Target, a DUF1579 domain-containing protein from Paracoccaceae: MALLATALPQTATAQGSHAGQWACQMTYTELDPWGNRTSGFVRDYMMAIYPDGRFEAQGSLAGAAGVHQFRSQGQWQAQGADMIASGPEQSSDPFQMPGMQFVFTGTLQADGSMSYRYEQADPSGRYLMIRTLYACQRRG

Starting minibinder: MTSRELRRSLAAVGSPVLYHVQYILYRASVEGIPIDEAIEEAVEVLRENREELKRLGISLENVIEFVRKARDYPD

The predicted pose of the binder on its target:
């Protein structure tokens, strides 16, 4: 049986804007009500974005459980300044979810960087509970 | 595996849907919400976002199975 095709479009659109080599850091943080970091991790990686719609990424994920290496490859697409990339992840992390995907979300900024931020406060809005940040700088 | 490690694995995917699922589980841990209630809330979010997960190559069924394991993991 042929595996089902992905639902993602097969071709990239904003090729010259996002294509290139990127040095990226992703930071995930859990916070307590006093603003102290109680958990988190950092990904540090290089990502190649190709004009033909493919990406590759490889680097490390570092947290309380140690440092683990990862690699991913797959497809990316863009809408204006925003892009999303996804593909399978290969990792030395023993707690990796089975069938884990690597997903990158980023917005191309006027200074040529890419970034993305996701934050969620507690239900009353009194304090920030999680923060996830992506920051990428072009290297080629 | 601990519940912290499970939440870390969800956040590591990098999808905003899974950031929100991780948030639901973390909030339950902090606020003392029964784990079964948190799991059902998380599963609802996953199902509401099935098309986005499919677009990203993320199996809805695998993620739901993974999230339900939170019942068995210590804090």
């Amino acid at each position: 049986m042929a595996l089902l095709a992905t639902a993602l479009p097969q071709t990239a659109t904003a090729q010259g804007s996002h294509a290139g080599q990127w040095a990226c850091q992703m930071t995930y943080t859990e916070l307590d009500p006093w603003g102290n970091r109680t958990s988190g991790f950092v990904r540090d990686y290089m990502m190649a974005i190709y004009p033909d719609g493919r990406f590759e990424a490889q680097g490390s994920l570092a947290g309380a459980a140690g440092v683990h290496q990862f690699r991913s490859q797959g497809q990316w697409q863009a809408q204006g300044a925003d892009m999303i990339a996804s593909g399978p992840e290969q990792s030395s992390d023993p707690f990796q979810m089975p069938g884990m995907q690597f997903v990158f979300t980023g917005t191309l900024q006027a200074d040529g960087s890419m970034s993305y931020r996701y934050e969620q406060a507690d239900p009353s809005g009194r304090y920030l509970m999680i923060r996830t940040l992506y920051a990428c700088q072009r290297r080629g | 595996m601990t519940s912290r490690e499970l939440r870390r694995s969800l956040a590591a995917v990098g999808s905003p849907v899974l950031y929100h699922v991780q948030y639901i589980l973390y909030r339950a841990s902090v606020e003392g919400i029964p784990i079964d209630e948190a799991i059902e809330e998380a599963v609802e979010v996953l199902r509401e976002n099935r098309e986005e997960l499919k677009r990203l190559g993320i199996s809805l069924e695998n993620v739901i199975e993974f999230v339900r394991k939170a019942r068995d993991y210590p804090d």

All structures and binding effects described here are inferred by computation, and none has been measured.

## Variant 1: V13W

With the starting design as the template, V13W greatly reduces predicted binding. Binder V13, in helix 1, rests against target M100 and forms a backbone-to-backbone hydrogen bond with target V103. The variant cannot be placed reliably, but tryptophan is probably too bulky where the backbones come so close.

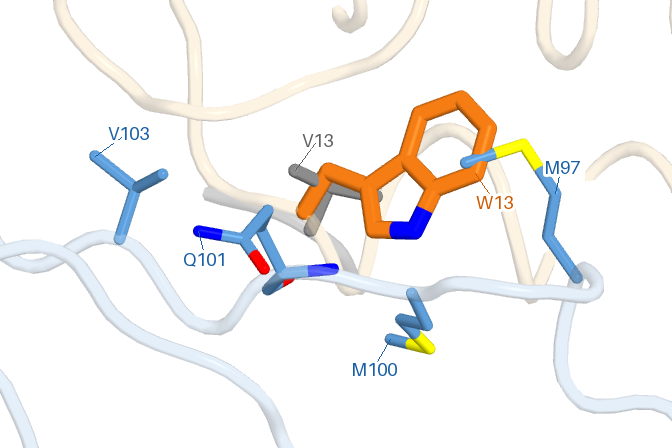
V13W overlaid on the template's pose near target M100 and V103, with the old side chain gray, the new one orange and target residues blue. Dashes in these pictures mark polar contacts in a single prediction; only those that persist from model to model count as bonds in the text.

## Variant 2: R7E

R7E sharply reduces predicted binding, leaving no dependable model of the complex. In the template, R7 of helix 1 forms a salt bridge with target E30. Reversing the charge likely turns that attraction into repulsion.

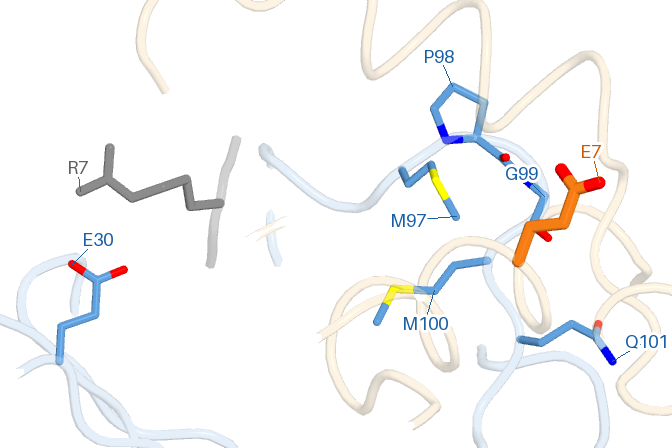
R7E overlaid on the template's pose, with target E30 and M97 through Q101.

## Variant 3: E5P

Under E5P, predicted binding is much reduced and the binder's placement becomes uncertain. E5 lies against F95 in a target loop. Proline lacks a backbone amide hydrogen and may distort helix 1, besides changing that contact.

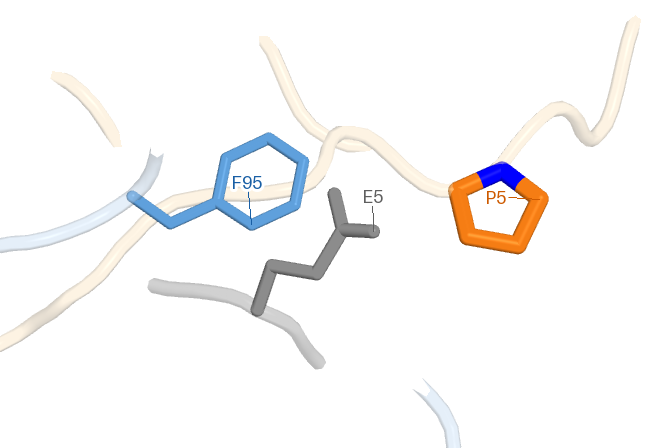
E5P overlaid on the template's pose beside target F95.

## Variant 4: F66W

The substitution F66W strongly reduces predicted binding. F66, in helix 4, makes hydrophobic contact with target loop residues M97 and P98. Tryptophan is also aromatic, but its shape may fit poorly here; the modelled complex is too uncertain to tell.

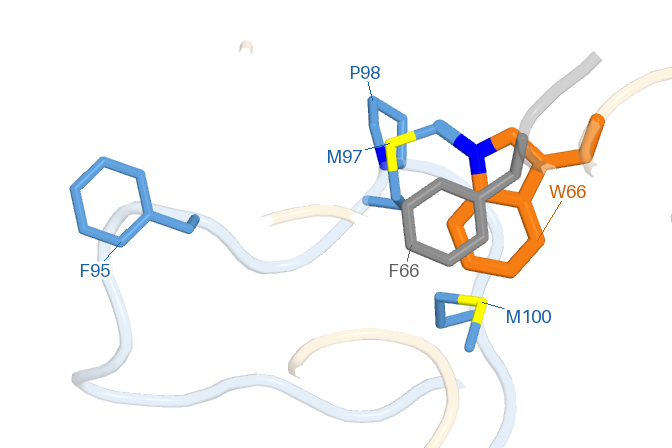
F66W with target F95, M97, P98 and M100.

## Variant 5: A11N

A11N brings a large reduction in predicted binding, and no reliable arrangement emerges. The methyl group of A11, in helix 1, nestles against target Y28 and F41. Asparagine plausibly crowds these rings and buries a polar amide without a partner.

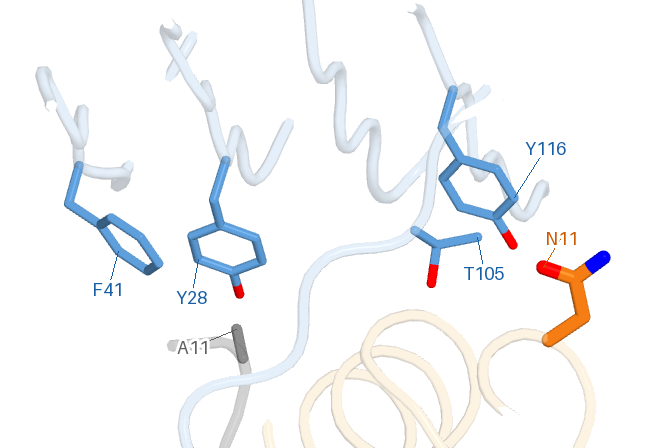
A11N overlaid on the template's pose, with target Y28, F41, T105 and Y116.

## Variant 6: Q22Y

With Q22Y, predicted binding is severely reduced. Q22, in helix 2, hydrogen-bonds to target Y28 and E30 and lies against Y28 and I130. The variant has no trustworthy placement, perhaps because a rigid ring needs more room than these neighbours allow.

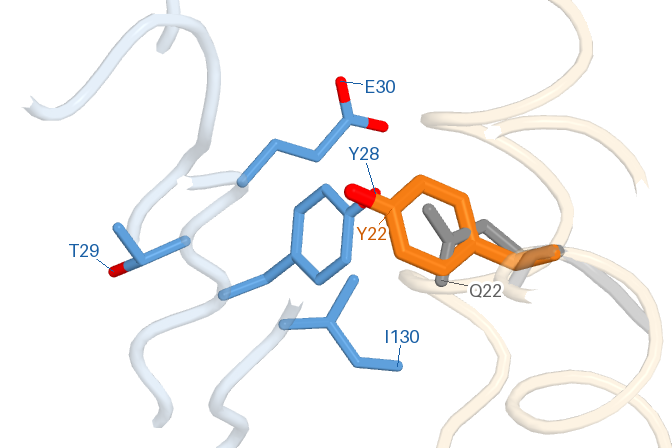
Q22Y overlaid on the template's pose, with target Y28, T29, E30 and I130.

## Variant 7: A12Q

A12Q reduces predicted binding. In helix 1, A12 contacts target F41 and hydrogen-bonds through its backbone to target R43. Glutamine keeps both interactions, reaches target L61 and adds a hydrogen bond to target D93.

Elsewhere, binder R7 loses its salt bridge to target E30, binder R8 leaves target F41, and binder Y19 trades target M26 for Y28. The longer side chain seems to shift the binder, costing more than its new contacts return.

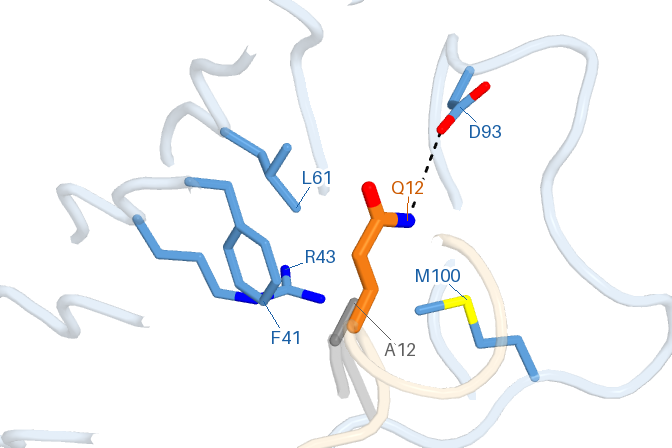
A12Q with target F41, R43, L61, D93 and M100.

## Variant 8: Y26N

On making Y26N, predicted binding is greatly reduced. Y26, in helix 2, lies against target E30 and M129 and hydrogen-bonds to target T38 and the backbone of L31. Asparagine only grazes E30, apparently too short to reach the other partners.

The binder's R7 salt bridge also disappears. Binder Y19 exchanges contact with target M26 for Y28, and its hydrogen bond moves from target Y134 to T132.

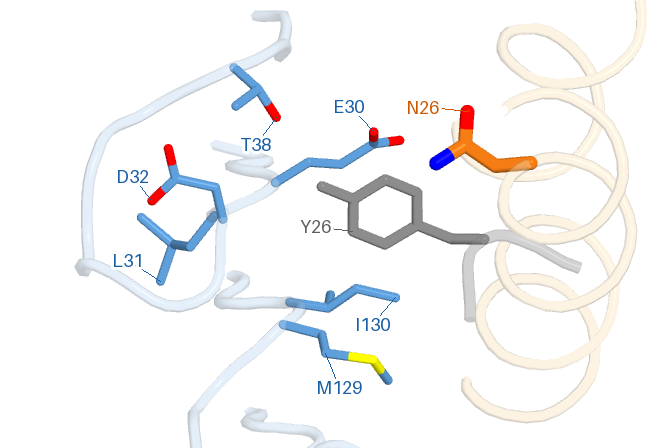
Y26N with target E30, L31, T38 and M129.

## Variant 9: P16D

P16D improves predicted binding, and this variant becomes the template. P16, in helix 2, touches target Y118. Aspartate keeps that contact and also meets target Y116, forming a hydrogen bond with it. A carboxylate is a good acceptor for a tyrosine hydroxyl, which probably accounts for the gain.

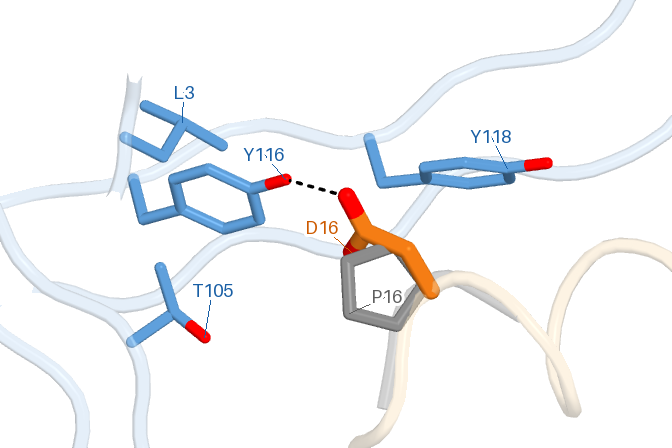
P16D with target T105, Y116 and Y118.

## Variant 10: Y19M

Added to the P16D template, Y19M reduces predicted binding by a wide margin. Y19, in helix 2, contacts target M26, Y118 and T132 and hydrogen-bonds to target Y134. Methionine may lack the polar tip that suits these hydroxyl-bearing neighbours, though the variant's placement is too uncertain to confirm this.

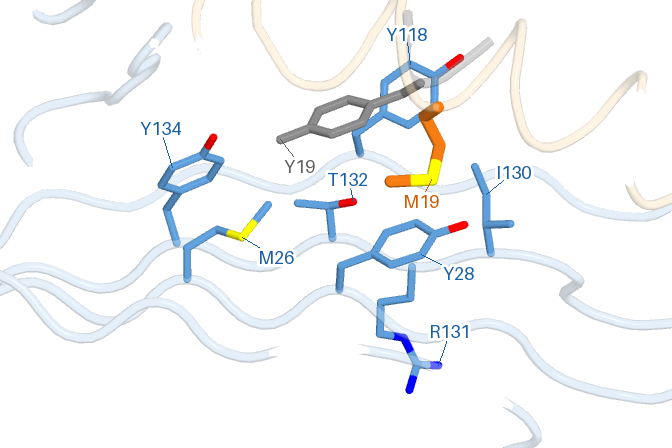
Y19M overlaid on the template's pose, with target M26, Y118, T132 and Y134.

## Variant 11: M1R

For M1R, predicted binding is much reduced, with no credible docking position. M1, ahead of helix 1, rests on target F95. Charge may be unwelcome at this hydrophobic contact, but the contact alone hardly explains so large an effect from a terminal residue.

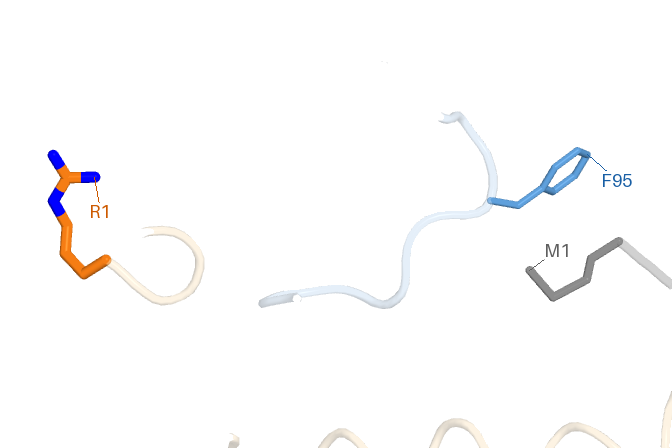
M1R overlaid on the template's pose beside target F95.

## Variant 12: Y19K

Y19K leaves predicted binding essentially unchanged, and the template keeps tyrosine. Lysine lies along target Y118, T132 and Y134 but lacks tyrosine's contact with M26 and hydrogen bond to Y134. Meanwhile, the backbone of binder G14 gains a hydrogen bond to Y134, binder Q22 gains contact with target I130, and binder H20 loses its hydrogen bond to target Q120.

These changes may roughly cancel. Since lysine is tolerated and methionine is not, a long side chain with a polar end may matter more than a ring.

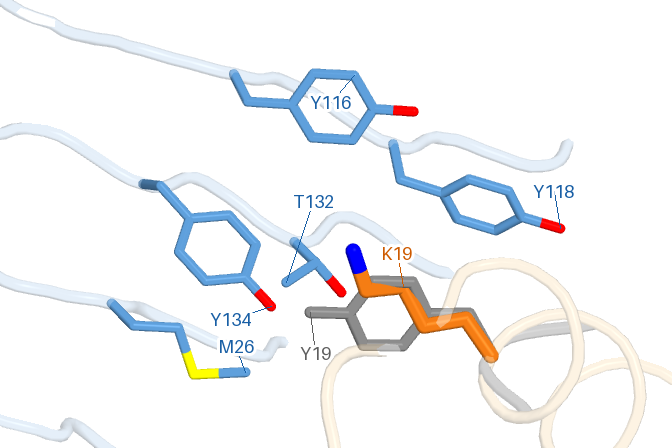
Y19K with target M26, Y118, T132 and Y134.

## Variant 13: F66M

F66M reduces predicted binding drastically and yields no reliable complex. Methionine is hydrophobic but cannot offer the flat ring that F66 presents to the target's M97 loop. Together with F66W, this suggests a need for phenylalanine's particular size and shape.

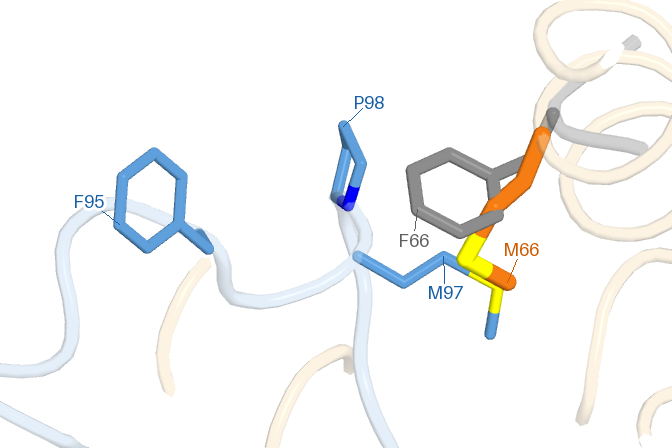
F66M overlaid on the template's pose, with target F95, M97 and P98.

## Variant 14: G57S

With G57S, predicted binding is heavily reduced and the binder's position is unresolved. G57, in the loop after helix 3, only brushes target Q101, so its contacts explain little. Glycine may permit a turn that presents binder L56 to target I84, S86 and V103.

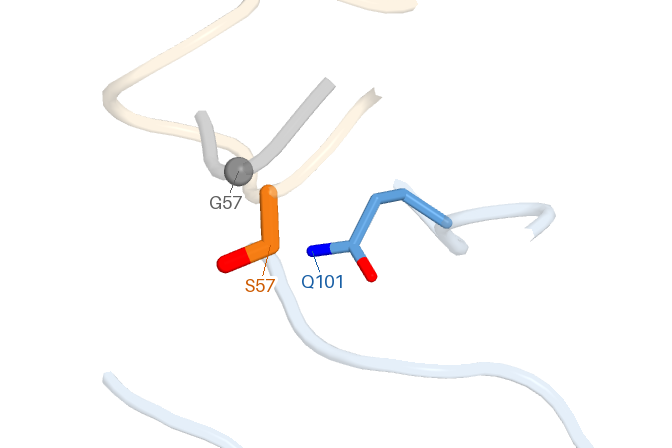
G57S overlaid on the template's pose beside target Q101.

## Variant 15: G14L

G14L produces a large reduction in predicted binding. G14 links helices 1 and 2 and makes only faint contact with target V103, T105 and Y134. Without a dependable model the cause is unclear, but leucine could crowd those residues or strain the turn.

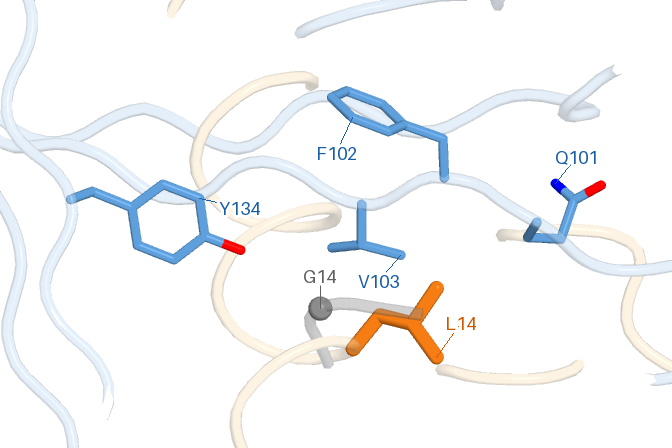
G14L overlaid on the template's pose, with target Q101, F102, V103 and Y134.

## Variant 16: Q22A

Q22A improves predicted binding and joins P16D in the template. Alanine gives up glutamine's hydrogen bonds to target Y28 and E30 and only lightly touches Y28. Binder H20 also loses its hydrogen bond to target Q120.

These losses do not explain the gain. Alanine may stabilize helix 2 or relieve crowding, and the latter would also fit the result for Q22Y.

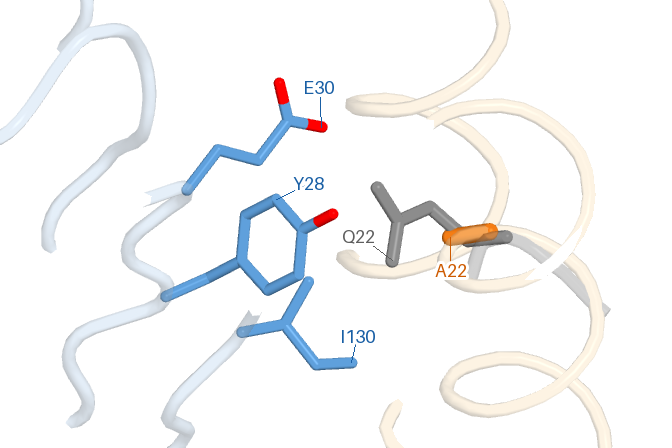
Q22A with target Y28, E30 and I130.

## Variant 17: L18F

After L18F, predicted binding is about the same, so the template retains leucine. Either residue at this helix 2 position only skims target M97. Binder E5 and S15 gain contacts with target A65 and V103, respectively, while binder R4 and L56 lose theirs with target S39 and I84. The hydrogen bond from binder S9 moves from the backbone of target F95 to that of M97. These shifts appear to balance out.

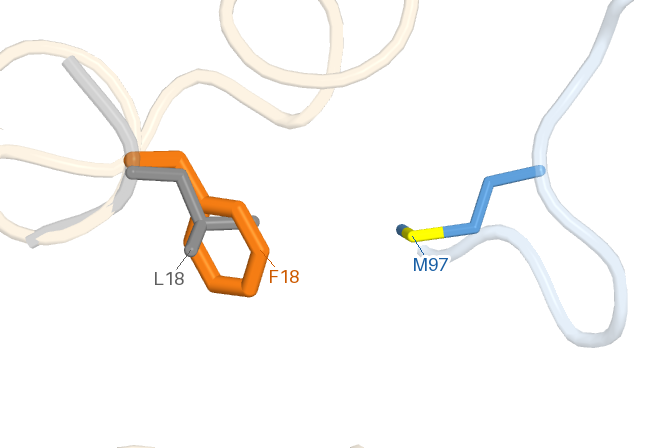
L18F beside target M97.

## Final design

The best design overall carries P16D and Q22A. Its predicted binding is greatly improved over the start, and its interface is modelled with confidence.

Final sequence: MTSRELRRSLAAVGSDVLYHVAYILYRASVEGIPIDEAIEEAVEVLRENREELKRLGISLENVIEFVRKARDYPD

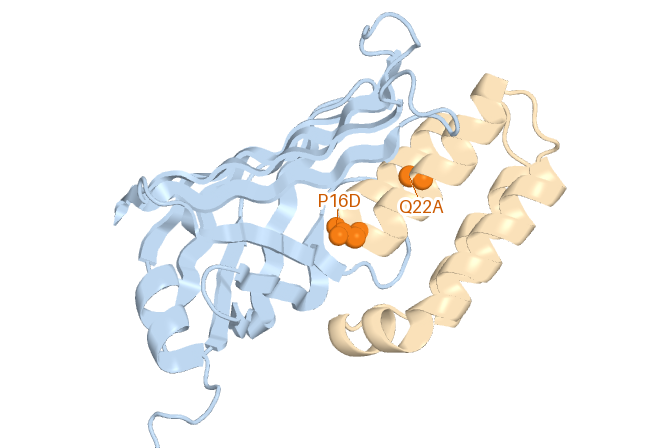
The final complex, with the target pale blue, the binder pale orange and side chains that differ from the start as orange spheres.

## What the predictions favor

Along binder helix 1, the predictions favor a positive charge at position 7 opposite target E30, alanines at 11 and 12 against target F41, and compact V13 beside target V103. M1 and E5 flank target F95, and R8 pairs with target D93.

On helix 2, they favor aspartate at 16 to hydrogen-bond with target Y116, a long, polar-tipped residue at 19, alanine at 22, and tyrosine at 26 to reach target L31 and T38. Binder F66 is preferred against target M97. Binder Y23 against target M129 and I130, and L56 against target I84 and V103, also carry the modelled interface, though neither is varied.

The predictions argue against larger side chains at binder positions 11 to 14, a ring at 22, charge reversal at 7, arginine at 1, proline at 5 and methionine at 19, and against replacing Y26, G57 or F66. Extra contacts are no guarantee of better predicted binding: A12Q adds hydrogen bonding and loses ground, whereas Q22A removes it and gains.